Target, a DUF86 domain-containing protein from Flavobacteriales: MKNNTKIFLLHILESIEKLEEITATTSKNQFLENWIIQDAILKNFIVIGEAVANIDEEIKQKYSSVNWRGAKSMRNFIVHEYFSVDLNFVWETILETIPSFKKDLSTIIKDFD

Starting minibinder, 72 residues: PLDFLGQIILAKSAIYLRKNGFSEEEADDILARLRATLERIVEENGALEPPDATADETIDKGMDILKEVINQ

The predicted pose of the binder on its target:
Amino acid sequence: MKNNTKIFLLHILESIEKLEEITATTSKNQFLENWIIQDAILKNFIVIGEAVANIDEEIKQKYSSVNWRGAKSMRNFIVHEYFSVDLNFVWETILETIPSFKKDLSTIIKDFD
Amino acid sequence: PLDFLGQIILAKSAIYLRKNGFSEEEADDILARLRATLERIVEENGALEPPDATADETIDKGMDILKEVINQ
Repeated sequence: MKNNTKIFLLHILESIEKLEEITATTSKNQFLENWIIQDAILKNFIVIGEAVANIDEEIKQKYSSVNWRGAKSMRNFIVHEYFSVDLNFVWETILETIPSFKKDLSTIIKDFD
Repeated sequence: PLDFLGQIILAKSAIYLRKNGFSEEEADDILARLRATLERIVEENGALEPPDATADETIDKGMDILKEVINQ
């Protein structure tokens, strides 16, 4: 495995941890009413998708159970609809979708030790 | 729980409903029914689309389902 892949995986996990910290310290109503919190969350989804795009296709094929396609698609959606995105579903994605994505990535990281 | 593509379908559907003049109450009802339909498809098939479907194909199918739900 290339050292570049581990670096991108760590960037993804760091951004996920930032999303988790925001939802642990902020209510949904605060998120919906606070543009600074909104931009912090949306930026971290963009960082995740960009880091995914930099991971080699050979790695993505080896670990094909990880939802690489979905993470990239979420970034693409957010970038194209940044001012139109329904923030309720962004919040739900952190709570309902991110945990399994994080678990799968954490398992992969162990292979790079 | 829905994966990234399922959440994108819901988010795109919310934008579509807002742009097409649905009230918040109407949109909430339609989105709840759409969510239930998507969850049923995943439960029955293991996924929204076959593994070789592109993300865009999966999202497009989701938008077709939205249009069916609107007409119910």

The site is a helical surface of the target, running from R69 to F77 and from F89 to F101, bordered by loop residues N67, E81, S84 and D86. The binder lays its first helix across it, with its second helix near E92 and the start of its third near R69. Below, residues numbered 67 or higher are the target's, as is F45, and all others are the binder's. All structures and outcomes here come from prediction rather than measurement, and real binding may differ.

The first design changes D to S at position 3, L to D at position 5 and Q to F at position 7, and is predicted to bind more weakly than its parent, the starting sequence. D5 trades leucine's contact with G70 for a salt bridge to R69. F7 keeps glutamine's neighbours, E92 and T93, and adds F89 and E96, while position 3 still only brushes N67 and T97. The added contacts do not explain the decline, though losing the nonpolar cover over G70 might.

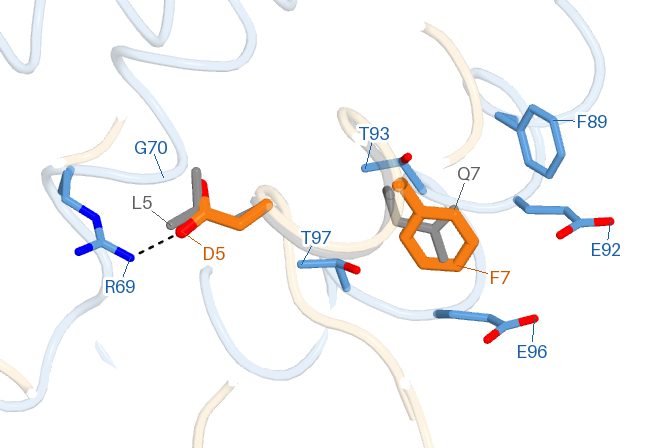
Q to F at position 7 and L to D at position 5 near target R69, G70, F89 and E92, with old side chains gray, new ones orange and target residues blue. The close-ups each come from a single predicted structure, whose polar contacts are dashed; the text goes by what most predictions agree on, which may be fewer bonds.

Changing P to I at position 1, D to S at position 3 and R to W at position 35 gives a far poorer predicted binder, with no reliable placement on the target. P1 and D3 are peripheral in the parent, whereas R35 forms a salt bridge with E92. Tryptophan cannot supply that charge, which is a plausible but unisolated cause.

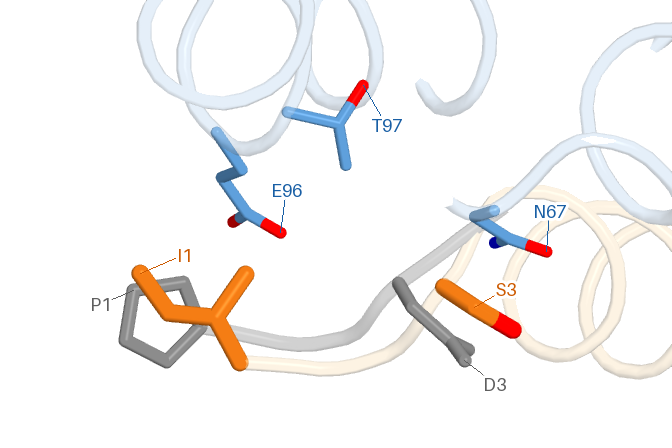
D to S at position 3 and P to I at position 1, near target N67, E96 and T97.

With R to K at position 18 and A to F at position 55, predicted binding is much weaker and the binder's position is uncertain. In the parent, R18 hydrogen bonds to the backbone of S84 and the small A55 rests against R69. A shorter donor or a bulky ring could each disturb its own end of the interface.

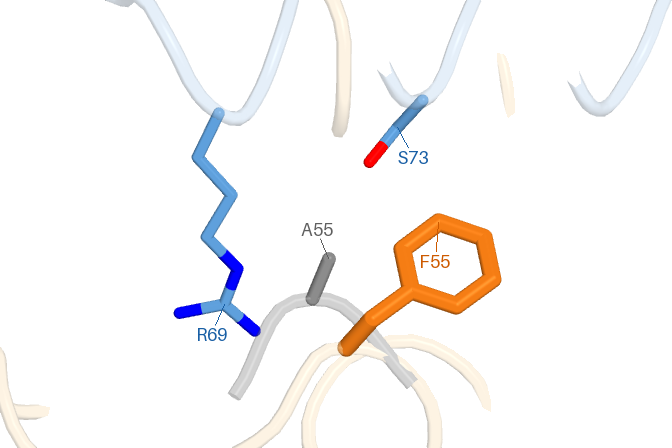
A to F at position 55, beside target R69 and S73.

A to M at position 11, alone, is predicted to bind more tightly. Alanine meets F77 and F89 from the middle of the first helix, and methionine keeps both while extending to M74 and V85. Its flexible, nonpolar chain probably fills space that alanine leaves empty. Q7 also gains a hydrogen bond to E92. This design becomes the parent.

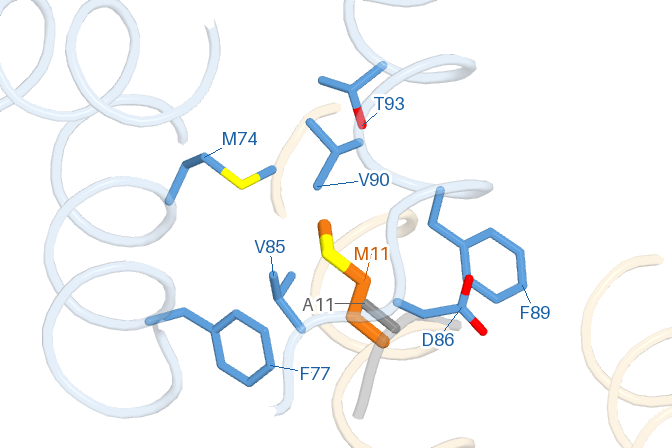
A to M at position 11, among target M74, F77, V85 and F89.

P to L at position 51 leaves predicted binding about the same. The backbone of this loop proline hydrogen bonds to R69, while leucine only grazes that residue, suggesting that the bond matters little. The parent stays.

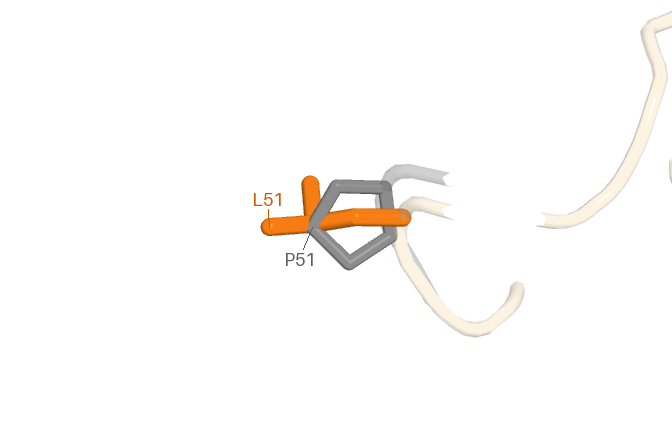
P to L at position 51, with no target residue close enough to draw.

A to F at position 55, now by itself, makes a poorer predicted binder. The ring lies against S73 and gives up alanine's contact with R69, so the start of the third helix seems to suit a small side chain. The change may account for part of the earlier loss alongside K18.

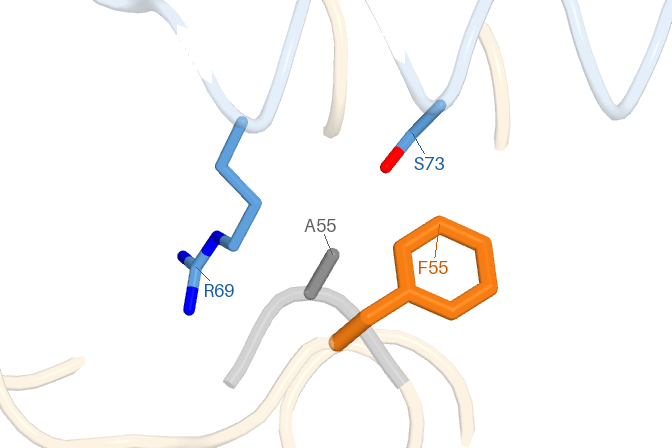
The single change of A to F at position 55, near target R69 and S73.

The design with F to L at position 4 and M to W at position 11 is predicted to bind far more weakly and cannot be placed with confidence. The parent's F4 sits in a pocket lined by N67, G70, A71, M74, T93, T97, I98 and F101. Leucine may underfill it, and a rigid tryptophan may crowd the space that methionine occupies between F77 and F89.

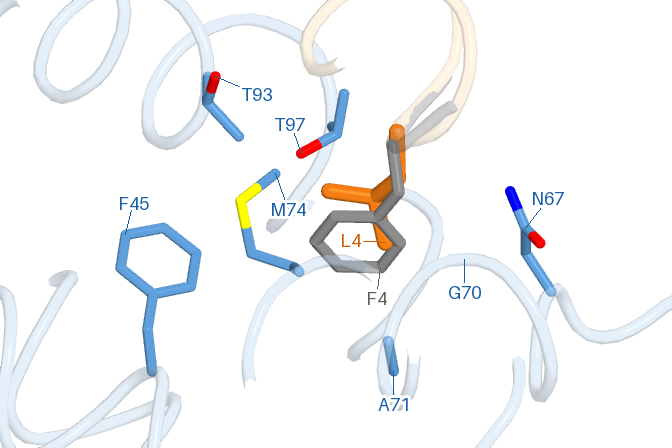
F to L at position 4, among target F45, G70, A71, M74 and T97.

Combining M to N at position 11, R to A at position 18 and R to E at position 35 yields a much poorer predicted binder, without a dependable binding mode. Asparagine would put a polar group into a nonpolar patch, and glutamate would face E92 with a like charge. R18 only skims S84 in this parent, so its removal seems the least likely cause.

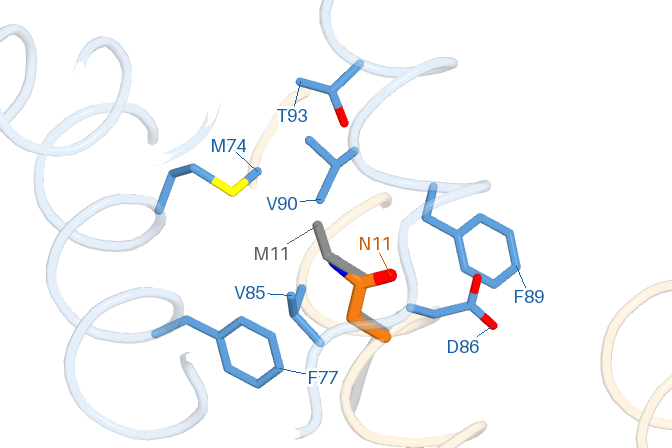
M to N at position 11, laid onto the parent's pose near target M74, F77, V85 and F89.

Predicted binding is essentially unchanged by I to M at position 15. Both side chains lie against F77, E81 and S84, so this spot appears to accept either nonpolar shape. Isoleucine is retained.

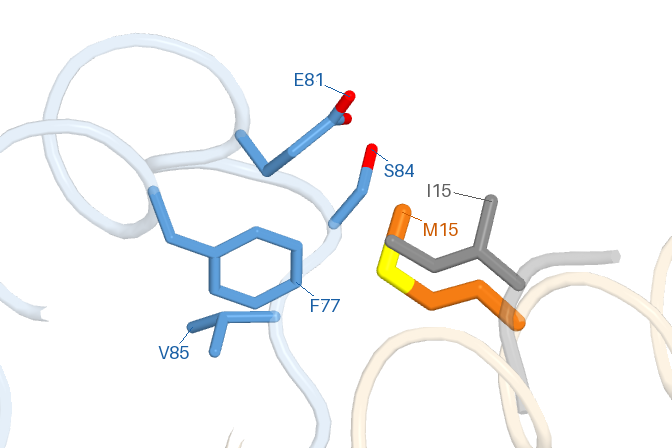
I to M at position 15, beside target F77, E81 and S84.

Changing F to K at position 4, I to L at position 8 and R to D at position 35 leaves the design predicted to bind far more weakly, and its docking is unresolved. Lysine would bury a charge in the F4 pocket, and aspartate would repel E92. Leucine is a milder substitute for I8, which covers S73, M74 and F77, but its effect cannot be separated.

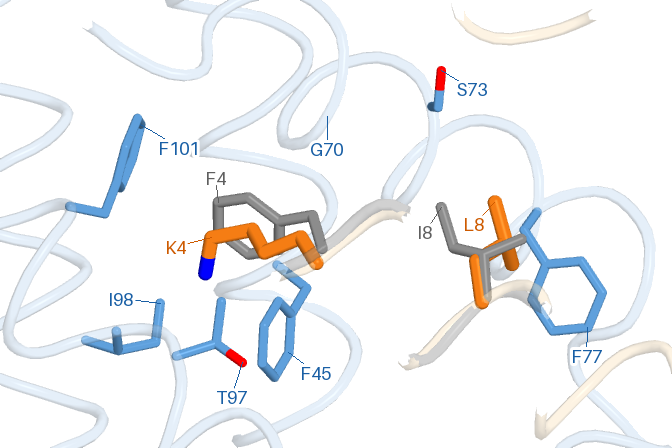
F to K at position 4 and I to L at position 8, laid onto the parent's pose near target F45, S73, F77 and F101.

R to K at position 35 with E to G at position 49 produces a better predicted binder. Arginine pairs with E92, whereas lysine forms salt bridges with both E92 and E96, a good match for this acidic edge. Position 49 is in a loop and has no lasting target contact before or after. Lysine is the more visible explanation, though glycine could help indirectly. Both changes pass into the new parent.

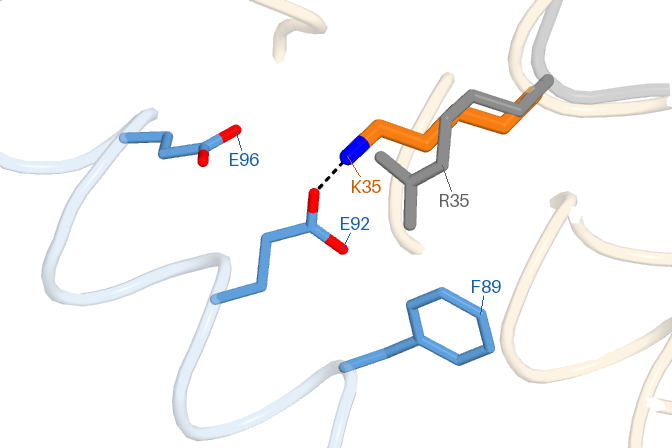
R to K at position 35, near target F89, E92 and E96.

The design carrying Q to F at position 7, A to S at position 14 and T to V at position 58 is predicted to bind more tightly. F7 again spreads beyond E92 and T93 to F89 and E96. S14 stays against D86, as alanine does, and its hydroxyl adds a hydrogen bond, while position 58 remains at the fringe of R69. Elsewhere, L5 gains contact with R69 and M11 loses contact with V90. F7 also appears in the first design, so its companions or background evidently matter, and no single change can take the credit. This is now the parent.

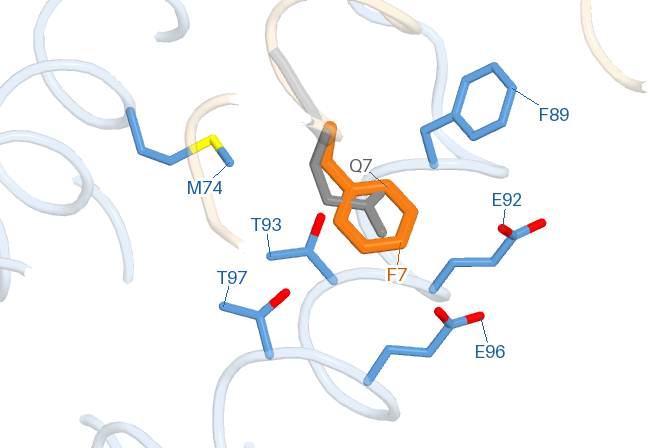
Q to F at position 7, among target F89, E92, T93 and E96.

T to G at position 54 makes no real difference to predicted binding. Either loop residue has only glancing contact with R69, and a new contact between P1 and E96 brings no evident benefit. The change is not kept.

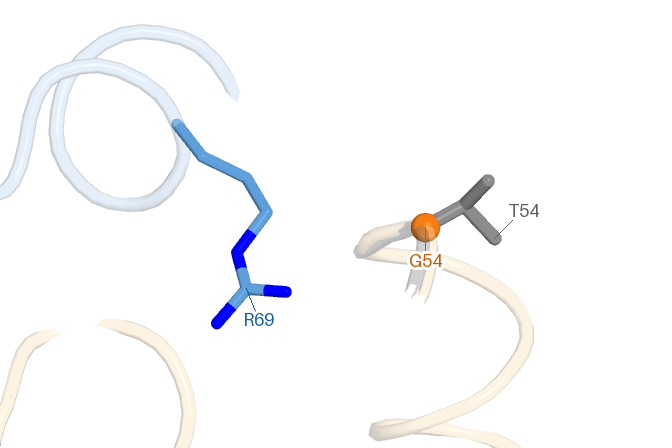
T to G at position 54, near target R69.

With P to K at position 1 and F to L at position 4, the design is a poorer predicted binder. K1, like proline, hardly reaches E96. L4 retains G70, A71 and T97 but loses the rest of the pocket, including M74, I98 and F101. The backbone hydrogen bond from L2 to T97 and the K35 bridge to E96 also disappear, which likely outweighs a new contact between F7 and T97 and relief of the repulsion between E39 and E96. An underfilled pocket would fit both designs containing L4.

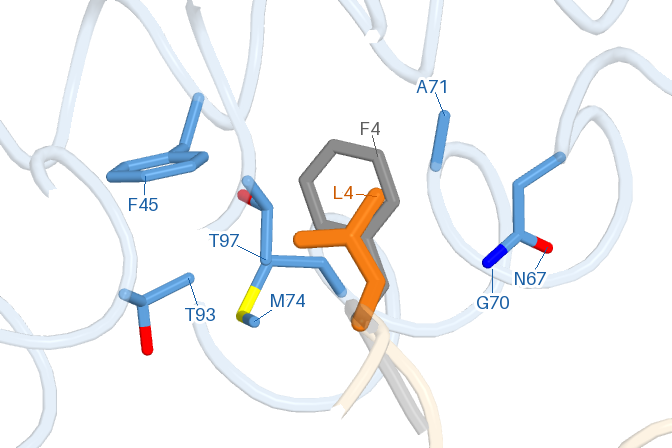
F to L at position 4, near target N67, G70, A71, M74 and T97.

P to L at position 50 is about level with the parent in predicted binding. Both residues sit in the loop at the margin of R69, with little to gain or lose. Proline stays.

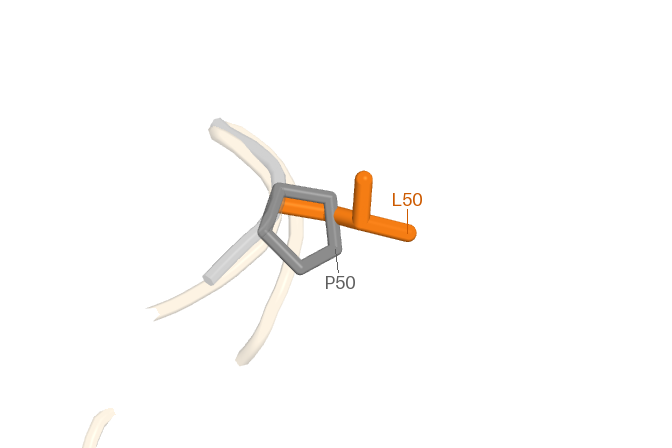
P to L at position 50, with no target residue near enough to be shown.

Changing L to S at position 5 and I to Y at position 8 gives a design predicted to bind far more weakly. S5 hydrogen bonds to N67 but abandons leucine's contacts with R69 and G70. Y8 keeps S73 and F77 and loses M74. F4 also slips away from N67, while M11 regains V90. Poorer nonpolar packing is the likely cost, and it would fit the earlier design with a polar residue at position 5.

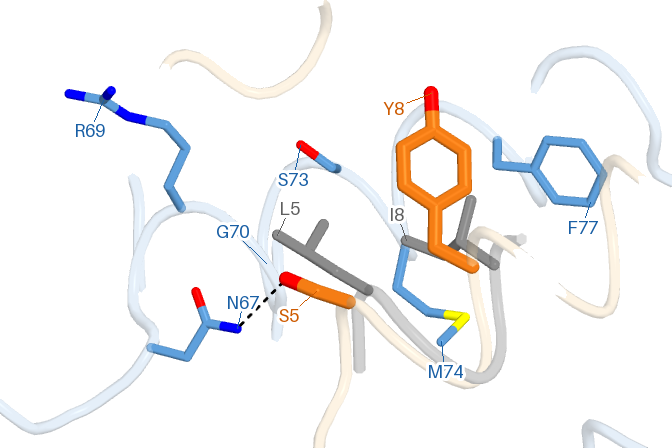
I to Y at position 8 and L to S at position 5, near target N67, R69, G70, M74 and F77.

The best design overall carries F7, M11, S14, K35, G49 and V58. It is predicted to bind far more tightly than the start, and its modelled interface is confident.

Final sequence: PLDFLGFIILMKSSIYLRKNGFSEEEADDILARLKATLERIVEENGALGPPDATADEVIDKGMDILKEVINQ

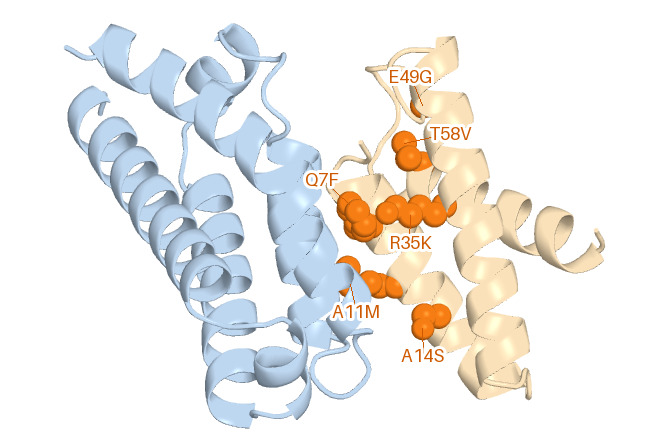
The final complex, with the target pale blue, the binder pale orange and side chains that differ from the start as orange spheres.

Against this target, the predictions favor a first helix with a continuous nonpolar face. Phenylalanine at position 4 fills the pocket by M74, I98 and F101, and methionine at position 11, the only gain traced to a single change, spans M74, F77, V85 and F89. L5, F7 and I8 flank them, and position 15 takes isoleucine or methionine. Around this core, the favored design has S14 bonding to D86, R18 to the backbone of S84, lysine at position 35 facing E92 and E96, and a small residue at position 55 beside R69. Loop positions 50, 51 and 54 tolerate the changes tried.

The predictions disfavor a large ring at position 55. With less certainty, because the changes come in groups, they also argue against a smaller or charged residue at position 4, polar residues at positions 5 and 11, bulky aromatics at positions 8 and 11, and loss of the positive charge at position 35.